A nanobody against a Streptomyces vWA domain-containing protein

The starting design is a nanobody that sits against a largely helical face of its target, a vWA domain-containing protein from an unclassified Streptomyces. The target sequence may be just one domain of that protein.

Target: MALSLRKVEESAPALVSLYKKAGESLRRHGIDGQRVAVYLVVDHSGSMKPYYADGSVQALADRVLGLSAQLDDDGRIPVVFFSTDVDAETEIALDDHEGRIERIVAGLGHMGKTSYHLAMDAVIDHYLDSGTDAPALVVFQTDGGPISRPAAERYVCKAARLPLFWQFVGFGDPDSRQFDFLRRLDDLAVPEKRVVDNAGFFHAGRDPRRLPDGELYDRLVSGFPAWLAAARAQGIVRS

Starting design: EVQLVESGGGVVQPGGSLRLSCVASRISSRIHSMAWYRQTPGNQRDWLATINRLGWTDYADSVKGRFTVSRDNAKNTVYLQMNSLRPEDTALYYCRDNRRRYWGQGTLVTVSS

Backbone model:
Amino acid sequence: MALSLRKVEESAPALVSLYKKAGESLRRHGIDGQRVAVYLVVDHSGSMKPYYADGSVQALADRVLGLSAQLDDDGRIPVVFFSTDVDAETEIALDDHEGRIERIVAGLGHMGKTSYHLAMDAVIDHYLDSGTDAPALVVFQTDGGPISRPAAERYVCKAARLPLFWQFVGFGDPDSRQFDFLRRLDDLAVPEKRVVDNAGFFHAGRDPRRLPDGELYDRLVSGFPAWLAAARAQGIVRS
Amino acid sequence: EVQLVESGGGVVQPGGSLRLSCVASRISSRIHSMAWYRQTPGNQRDWLATINRLGWTDYADSVKGRFTVSRDNAKNTVYLQMNSLRPEDTALYYCRDNRRRYWGQGTLVTVSS
């Protein structure tokens, strides 16, 4: 169930525009009214420093909060920060969103590389602990490729049997070879490599804040309706 | 708080086998994603294998085909079956709870002729 506009206005007035834009995008894709568990995964590797400093990560977190408020009724999203390891598992809330990313990151140690599979495992573990039967949308932000391509591929393929859709979002140069793995995810054949097409990828560019909110939301959710239909047909999503 | 205790280390000849155990106690919930690492003096801990709560496994290239991680949820235990051991496998072996980021004390494996 979505949070009401009134609740968003009371808890996070600065996010009201994002909430409305998210709602418009969900209606365009026919999934307004669908209950979805929303996760945010944020790359905490050393190359990400400029994006933390210029507010790009905070902006994404706010945008995902606005989306979650249309898809879930608790006003919070679980957030995983990862580098070589999972650096933090925490929450971001509507009523405590301003400056939240900076506060979390200030308490973290050295930035490492990019272990996609460990971040995915943390999300899966949290999802299974929650006991929900709602499908999940995982917004997985990164600026580079995984430290282990074979491990990341195995996890994506095995996760196709779980009720999670993995929406990867790239920050940086769209032409970078660092995104070769993610570009190839669209080529993992159904049914030969995985049971459903459970992952998407798009570039948010070198300055992600310049991507218009409506376009970002459309790209975040565009693959979800087709996946949800396929996952229901396979018995993966039971709700 | 979670306590992890490794056991099963010892001295073995090259080509031999050992089975390590990691028992998790003082948990309010089931064990989640667990991993095995090893460390030689003066070096960082090297990741070897992971097993998540669904039984999905992943292995470092250096041990793939020789080591097998498994779990027994009823006993809150994970295992590392080590076959075809080599002198370079000599190390202190640790289990780790990946979600809680907690380590055991380690168990020593020595492979010598």
């Amino acid at each position: 169930m979505a949070l009401s506009l009134r609740k968003v206005e009371e808890s996070a007035p600065a996010l009201v525009s994002l909430y409305k834009k998210a709602g418009e995008s969900l209606r365009r894709h026919g999934i307004d009214g669908q209950r979805v568990a929303v996760y945010l995964v944020v790359d905490h590797s050393g190359s990400m420093k400029p994006y933390y400093a210029d507010g790009s990560v905070q902006a994404l977190a706010d945008r995902v909060l606005g989306l979650s408020a249309q898809l879930d009724d608790d006003g919070r999203i679980p957030v995983v920060f990862f580098s070589t390891d999972v650096d933090a598992e925490t929450e971001i809330a509507l009523d405590d969103h301003e400056g939240r990313i900076e506060r979390i990151v200030a308490g973290l140690g050295h930035m490492g590389k990019t272990s996609y599979h460990l971040a995915m495992d943390a999300v899966i573990d949290h999802y299974l602990d929650s006991g929900t039967d709602a499908p999940a949308l995982v917004v997985f932000q990164t600026d580079g490729g995984p430290i282990s391509r074979p491990a990341a591929e195995r996890y994506v393929c095995k996760a196709a049997r779980l009720p999670l859709f993995w929406q990867f979002v790239g920050f940086g140069d769209p032409d970078s070879r660092q995104f070769d793995f993610l570009r190839r995810l669209d080529d993992l054949a159904v049914p030969e490599k995985r049971v459903v097409d459970n992952a998407g990828f798009f570039h948010a560019g070198r300055d992600p804040r310049r991507l218009p909110d409506g376009e970002l939301y459309d790209r975040l959710v565009s693959g979800f309706p087709a996946w949800l239909a396929a996952a229901r047909a396979q018995g993966i999503v039971r709700s | 708080e979670v306590q992890l205790v490794e056991s099963g280390g010892g001295v073995v000849q090259p080509g031999g086998s050992l089975r390590l155990s990691c028992v998790a106690s003082r948990i309010s919930s089931r064990i989640h994603s667990m991993a095995w690492y090893r460390q030689t003096p003066g070096n960082q801990r090297d990741w070897l294998a992971t097993i998540n709560r669904l039984g999905w496994t992943d292995y470092a290239d250096s041990v793939k085909g020789r080591f097998t991680v498994s779990r027994d949820n009823a006993k809150n235990t994970v295992y590392l079956q080590m076959n075809s051991l080599r002198p370079e496998d000599t190390a202190l072996y640790y289990c780790r709870d990946n979600r809680r980021r907690y380590w055991g004390q380690g168990t020593l494996v020595t492979v010598s002729s």

Numbering is sequential along each chain and follows no antibody scheme. All structures and binding effects described here are computed, not measured.

The target presents an acidic stretch of helix bearing Asp121, Asp125 and Asp129, next to a more hydrophobic patch around Ile124, Leu128, Tyr155 and Leu162. The binder's CDR1 hydrogen bonds to the acidic stretch, CDR2 spans both regions, and CDR3 reaches out to the target's Asp85 and Glu89. Each trial is compared with the reference, the best design so far, which at first is the starting design.

The first trial changes the binder's Trp56 to Phe. This CDR2 tryptophan lies against the target's Ile124, Tyr155, Lys158, Ala159 and Leu162. Binding drops sharply, per the model. Phenylalanine keeps Tyr155, Lys158 and Ala159 but loses Ile124 and Leu162, so in this setting the smaller ring probably leaves part of the hydrophobic patch uncovered.

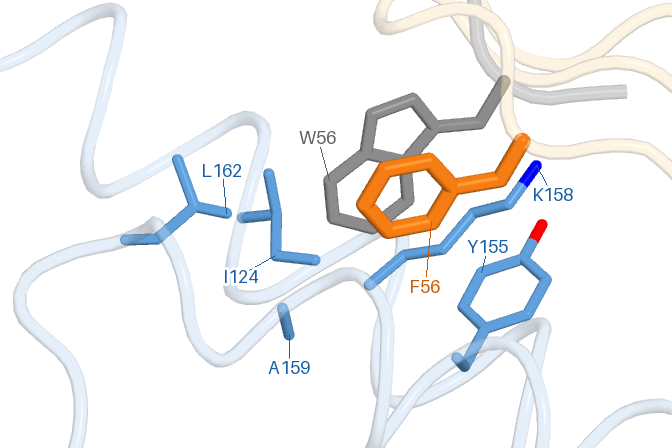
Trp56 to Phe, with the old side chain in gray, the new one in orange, and the target's Ile124, Tyr155, Lys158, Ala159 and Leu162 in blue. These views use one predicted model apiece and draw its polar contacts as dashes; the text counts only contacts that most of the models share.

Nearby in CDR2, Leu54 rests on the target's Leu128. If Leu54 to Ala is made, binding is likely to be much poorer. The model cannot place this variant reliably, so there are no new contacts to read. A methyl group is plausibly too short to preserve the fit between the leucines.

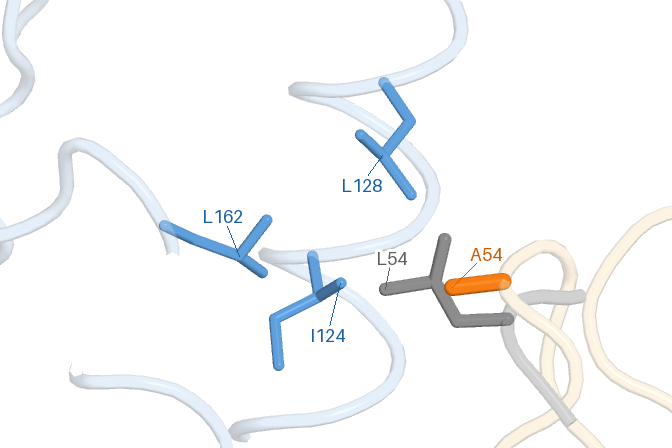
Leu54 to Ala, beside the target's Ile124, Leu128 and Leu162.

The next change is Thr50 to Ser, at a CDR2 position with no persistent hold on the target. The predicted outcome for binding is essentially no change. Serine makes no lasting contact either, which suggests that the threonine's methyl group contributes little. The reference keeps its threonine.

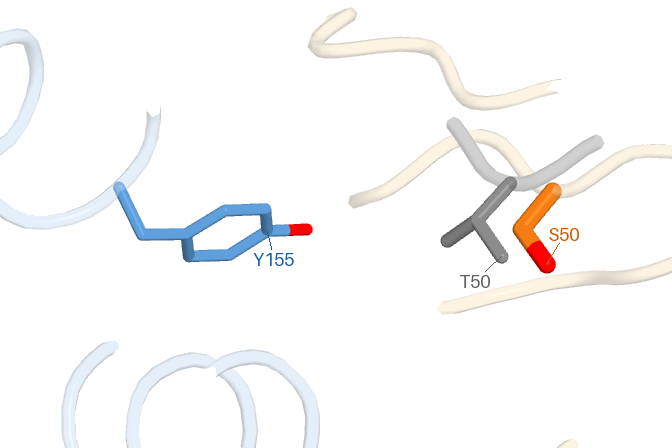
Thr50 to Ser, with the target's Tyr155.

Asn52 of CDR2 sits against the target's Asp121 and hydrogen bonds to it. When Asn52 to His is introduced, predicted binding is greatly weakened. Histidine retains the hydrogen bond but not the close fit. Elsewhere the binder's Trp56 loses Leu162, and its Arg99 loses a salt bridge to Asp125. The bulkier ring seems to disturb how the surrounding interface seats.

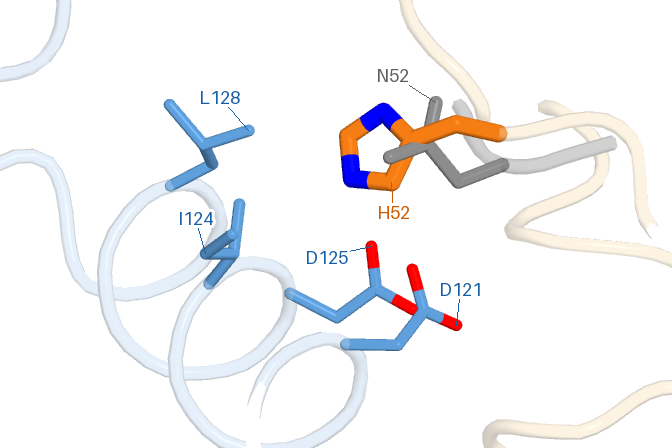
Asn52 to His, near the target's Asp121, Ile124, Asp125 and Leu128.

Carrying Asn52 to Tyr in place of that same amide contact with Asp121, the binder forms a modelled interaction far weaker than the reference's. No dependable arrangement of the complex emerges. Tyrosine can donate a hydrogen bond, but its long, rigid side chain probably does not fit the space.

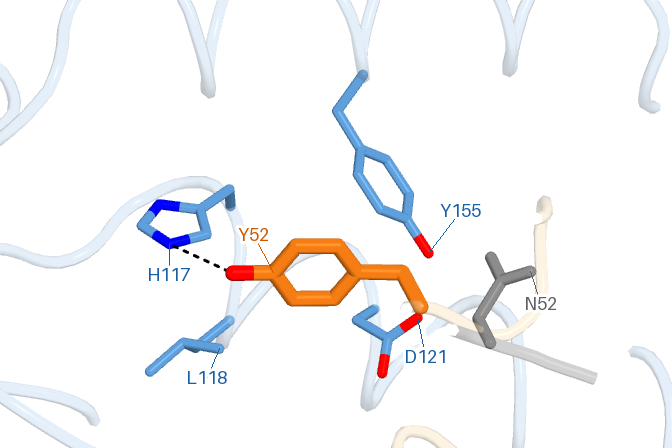
Asn52 to Tyr, with the target's His117, Leu118, Asp121 and Tyr155.

Asn52 to Lys puts a positive charge where the asparagine meets the target's Asp121. Binding falls steeply in the model, and the binder's placement becomes uncertain. Lysine could in principle pair with the aspartate, so size and geometry appear to matter more here than complementary charge.

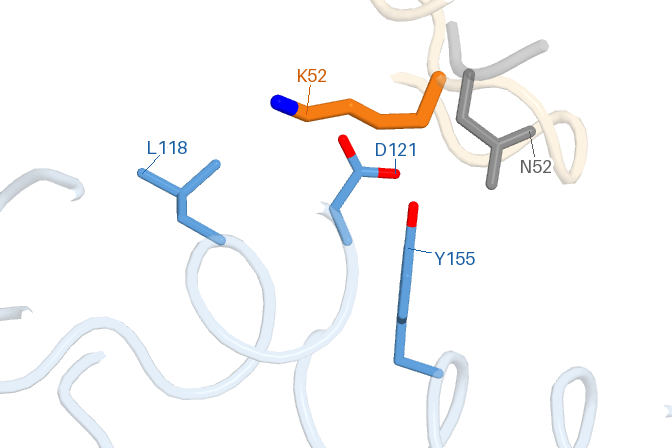
Asn52 to Lys, with the target's Leu118, Asp121 and Tyr155.

Arg53, also in CDR2, forms salt bridges with the target's Asp125 and Asp129 while leaning on Leu128. If Arg53 to Phe is made, binding is expected to be poorer. The ring preserves the Leu128 contact, and the binder's Ser33 gains a backbone hydrogen bond with Asp125. The salt bridges are gone, however, and that loss is the likely cost.

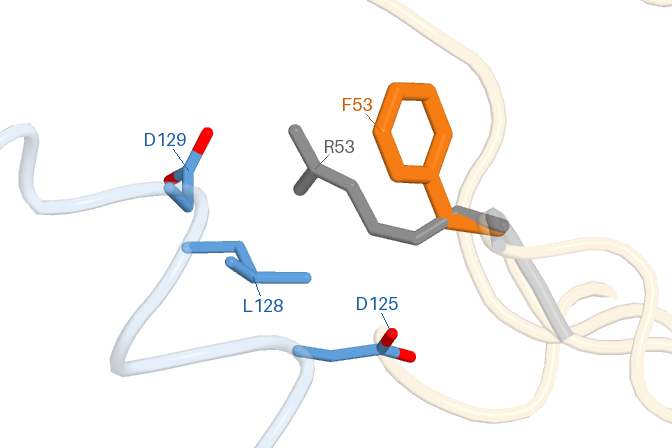
Arg53 to Phe, facing the target's Asp125, Leu128 and Asp129.

Three changes are made together: Asn52 to Asp, Arg99 to Tyr and Arg101 to His. Asn52 bonds to the target's Asp121, while in CDR3 Arg99 pairs with Glu89, Asp125 and Asp129, and Arg101 hydrogen bonds to the backbone of Val86. The computed outcome is a large decline, with no trustworthy placement. Adding a carboxylate and removing arginines should be unfavorable against an acidic surface, but the trial cannot apportion the blame.

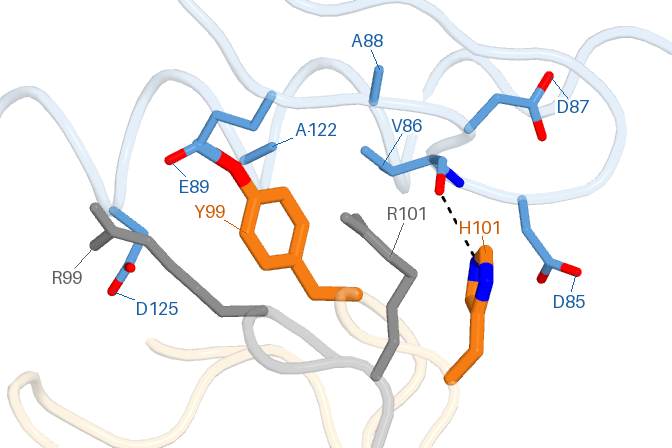
Arg99 to Tyr and Arg101 to His, near the target's Asp85, Val86, Asp87, Glu89 and Asp125.

When Leu54 to Tyr is introduced at the binder's contact with Leu128, modelled binding is severely weakened. The complex is too uncertain to interpret in detail. Since alanine also fares badly, the site may need something close to leucine's size and shape.

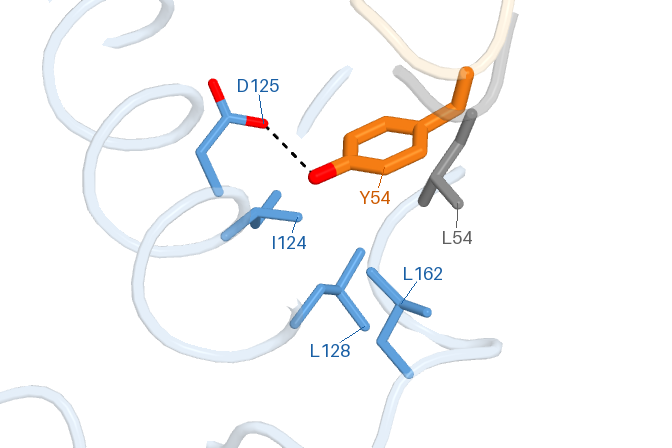
Leu54 to Tyr, beside the target's Ile124, Asp125, Leu128 and Leu162.

Carrying Leu54 to Trp at that same Leu128 contact, the binder is predicted to interact much more weakly than the reference. The indole touches Leu128 and also reaches Ile124, but the binder's Trp56 loses Leu162. The two large rings may compete for the patch, so an added hydrophobic contact need not mean a better fit.

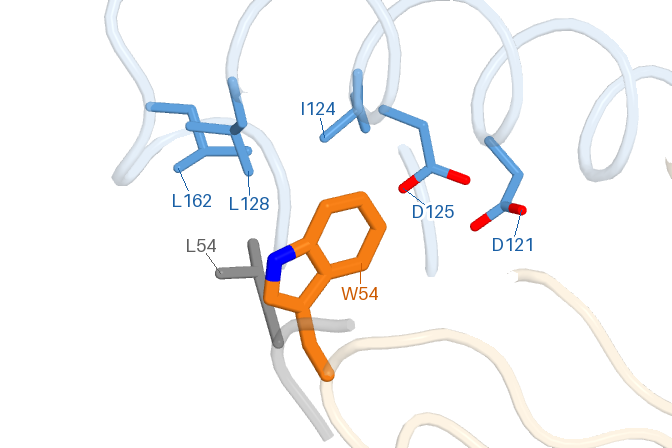
Leu54 to Trp, with the target's Asp121, Ile124, Asp125, Leu128 and Leu162.

Arg99 to Tyr is now tried alone, replacing the CDR3 arginine that bridges to the target's Glu89, Asp125 and Asp129. Binding drops, according to the model. Tyrosine only grazes Glu89 and Asp125, and presumably cannot stand in for a positive charge among these carboxylates. The loss is smaller than in the triple change, implying that the changes at 52 or 101 add to the damage there.

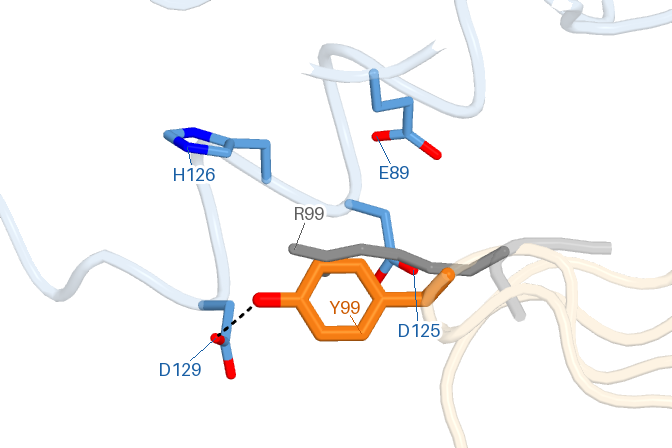
Arg99 to Tyr, near the target's Glu89, Asp125, His126 and Asp129.

Asp58 of CDR2 touches the target's Ala151 and forms a salt bridge with Arg154. If Asp58 to Ala is made, binding is likely to be better. Alanine keeps the Ala151 contact and gives up the salt bridge. Meanwhile the binder's Thr57 gains a backbone hydrogen bond with Arg154, and its Asn98 meets Leu118. The smaller, neutral residue may let the loop settle more favorably, outweighing the ion pair. This design becomes the reference.

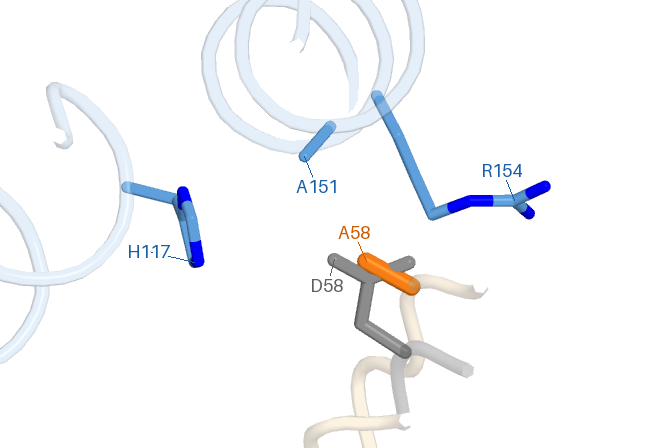
Asp58 to Ala, with the target's His117, Ala151 and Arg154.

The following change is Thr50 to Asp. In the new reference, this threonine just brushes the target's His117 and Tyr155. The predicted outcome is an improvement. Aspartate lies against His117 and hydrogen bonds to it. The binder's Trp56 gains a backbone hydrogen bond with Tyr155 and Arg99 touches Ala122, although Ser33 loses its bond to Asp121 and Asn98 leaves Leu118. The carboxylate probably supplies a partner for the histidine that neither threonine nor serine provides. The change is carried forward alongside Ala58.

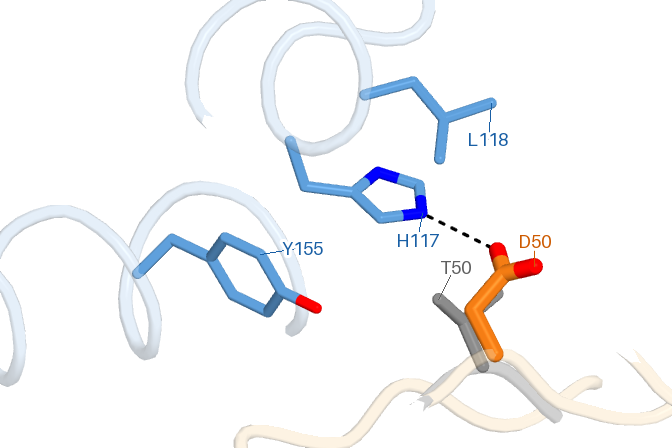
Thr50 to Asp, with the target's His117, Leu118 and Tyr155.

His32 to Asn, Trp56 to Phe and Arg101 to Ile come as a set. In the reference, His32 of CDR1 touches the target's Asp125, and Trp56 covers the patch running from Ile124 to Tyr155 and Leu162. Arg101 touches Asp85, bonds to the Val86 backbone and pairs with Asp87. When the set is introduced, computed binding is improved, and all three changes enter the reference.

Asn32 keeps the Asp125 contact, and Ile101 keeps only Asp85. Phe56 again loses Ile124 and Leu162 while retaining its other contacts, but now the binder's Leu54 reaches Leu162 and Ser33 regains its bond to Asp121. Leucine's extra reach may explain why a phenylalanine that was costly in the starting design is tolerated here. No single change can be credited with the gain.

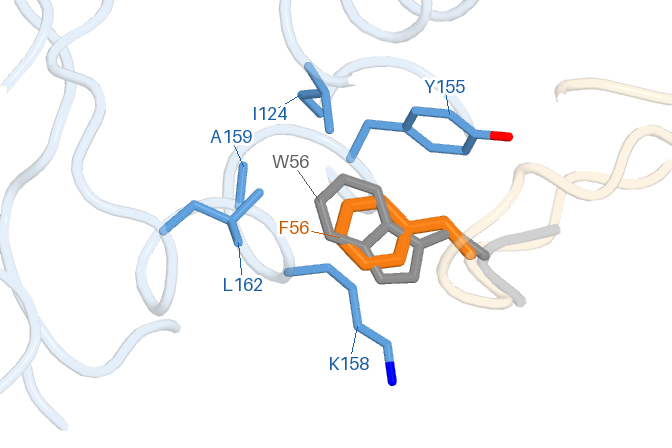
Trp56 to Phe, against the target's Ile124, Tyr155, Lys158, Ala159 and Leu162.

Phe56 now lies against the target's Tyr155, Lys158 and Ala159, with a backbone hydrogen bond to Tyr155. Carrying Phe56 to Gly, the binder forms a predicted interaction far weaker than the reference's, and its position is poorly defined. Removing the side chain probably strips away needed hydrophobic surface and may loosen the loop as well.

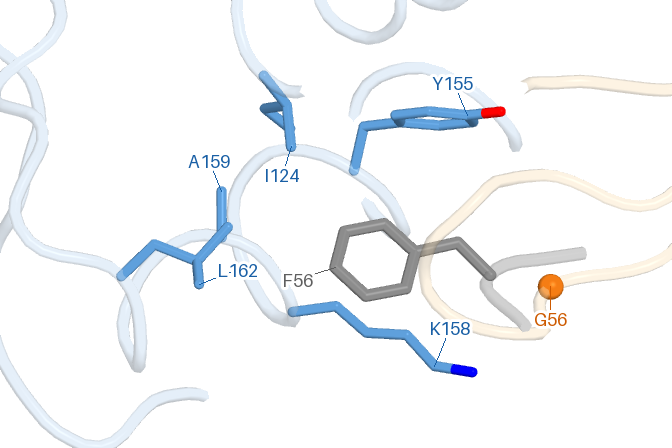
Phe56 to Gly, with the target's Ile124, Tyr155, Lys158, Ala159 and Leu162.

Arg53 to Met replaces the arginine that still pairs with the target's Asp125 and Asp129 and rests on Leu128. Binding falls heavily in the model. Methionine holds only Leu128. The binder also loses the contacts of Asn52 with Tyr155, Asn98 with Leu118 and Ile101 with Asp85. As with phenylalanine, hydrophobic contact alone seems unable to replace the charge.

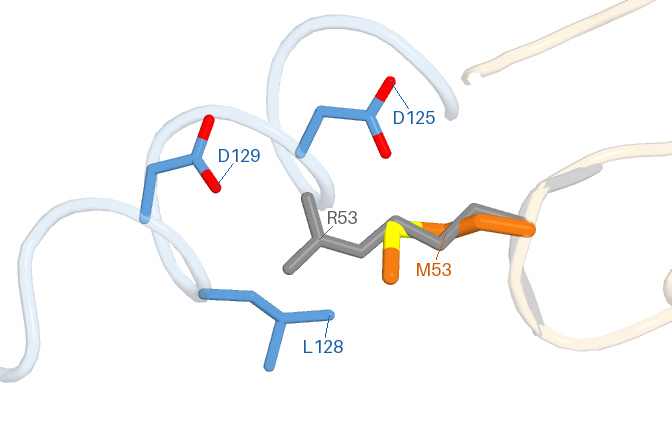
Arg53 to Met, facing the target's Asp125, Leu128 and Asp129.

Another trial combines Asn52 to Asp, Phe56 to Ile and Arg99 to Leu. Asn52 engages the target's Asp121 and Tyr155, Phe56 lies on Tyr155, Lys158 and Ala159, and Arg99 pairs with Glu89 and Asp125 while touching Ala122. If these changes are made, binding is expected to be much poorer. The model finds no convincing complex. Repulsion from Asp121, loss of the ring and loss of the salt bridges could each contribute, and they cannot be separated.

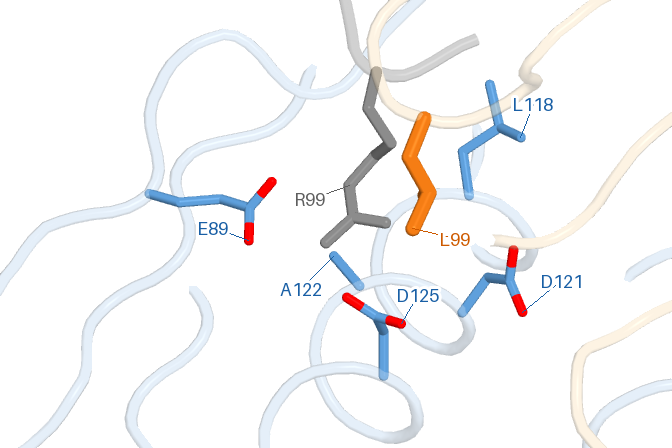
Arg99 to Leu, near the target's Glu89, Leu118, Asp121, Ala122 and Asp125.

The best design overall carries His32 to Asn, Thr50 to Asp, Trp56 to Phe, Asp58 to Ala and Arg101 to Ile. Its interface is modelled with confidence, and it is predicted to bind far better than the starting design.

Final design: EVQLVESGGGVVQPGGSLRLSCVASRISSRINSMAWYRQTPGNQRDWLADINRLGFTAYADSVKGRFTVSRDNAKNTVYLQMNSLRPEDTALYYCRDNRRIYWGQGTLVTVSS

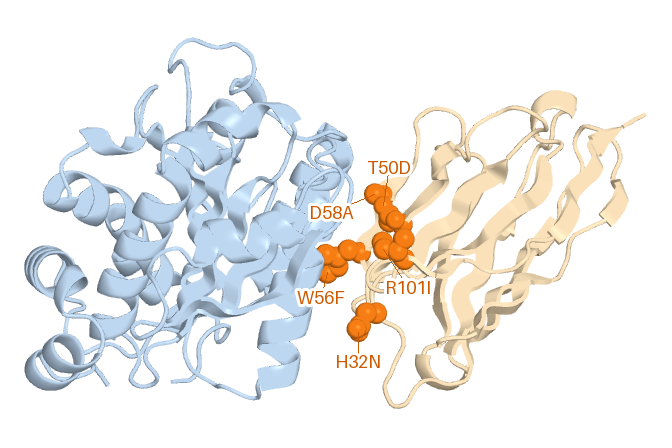
The whole final complex, with the target in pale blue, the binder in pale orange and the side chains that differ from the start as orange spheres.

Against this target, the predictions favor positive charge facing the acidic patch. The binder's Arg53 pairs with Asp125 and Asp129, and Arg99 with Glu89 and Asp125; neutral replacements at either position cost predicted binding. Arg30 and Arg96 add salt bridges to Asp129 and Asp85, though neither is tested. The target's Asp121 is best served by a compact, neutral hydrogen-bond donor, Asn52, supported by Ser33.

On the hydrophobic patch, the predictions favor leucine at binder position 54, against Leu128 and Leu162, and an aromatic ring at 56, against Tyr155, Lys158 and Ala159. Whether tryptophan or phenylalanine suits 56 appears to depend on the rest of the design. They also favor aspartate at 50 to engage His117, and a small, neutral alanine at 58 beside Ala151, even at the price of a salt bridge. Asn32 and Ile101 are supported only as part of a set. The changes to avoid are larger side chains at 52, alanine or bulky aromatics at 54, an empty position 56 and loss of charge at 53 or 99. Aspartate at 52 is also suspect, although it is never tried alone.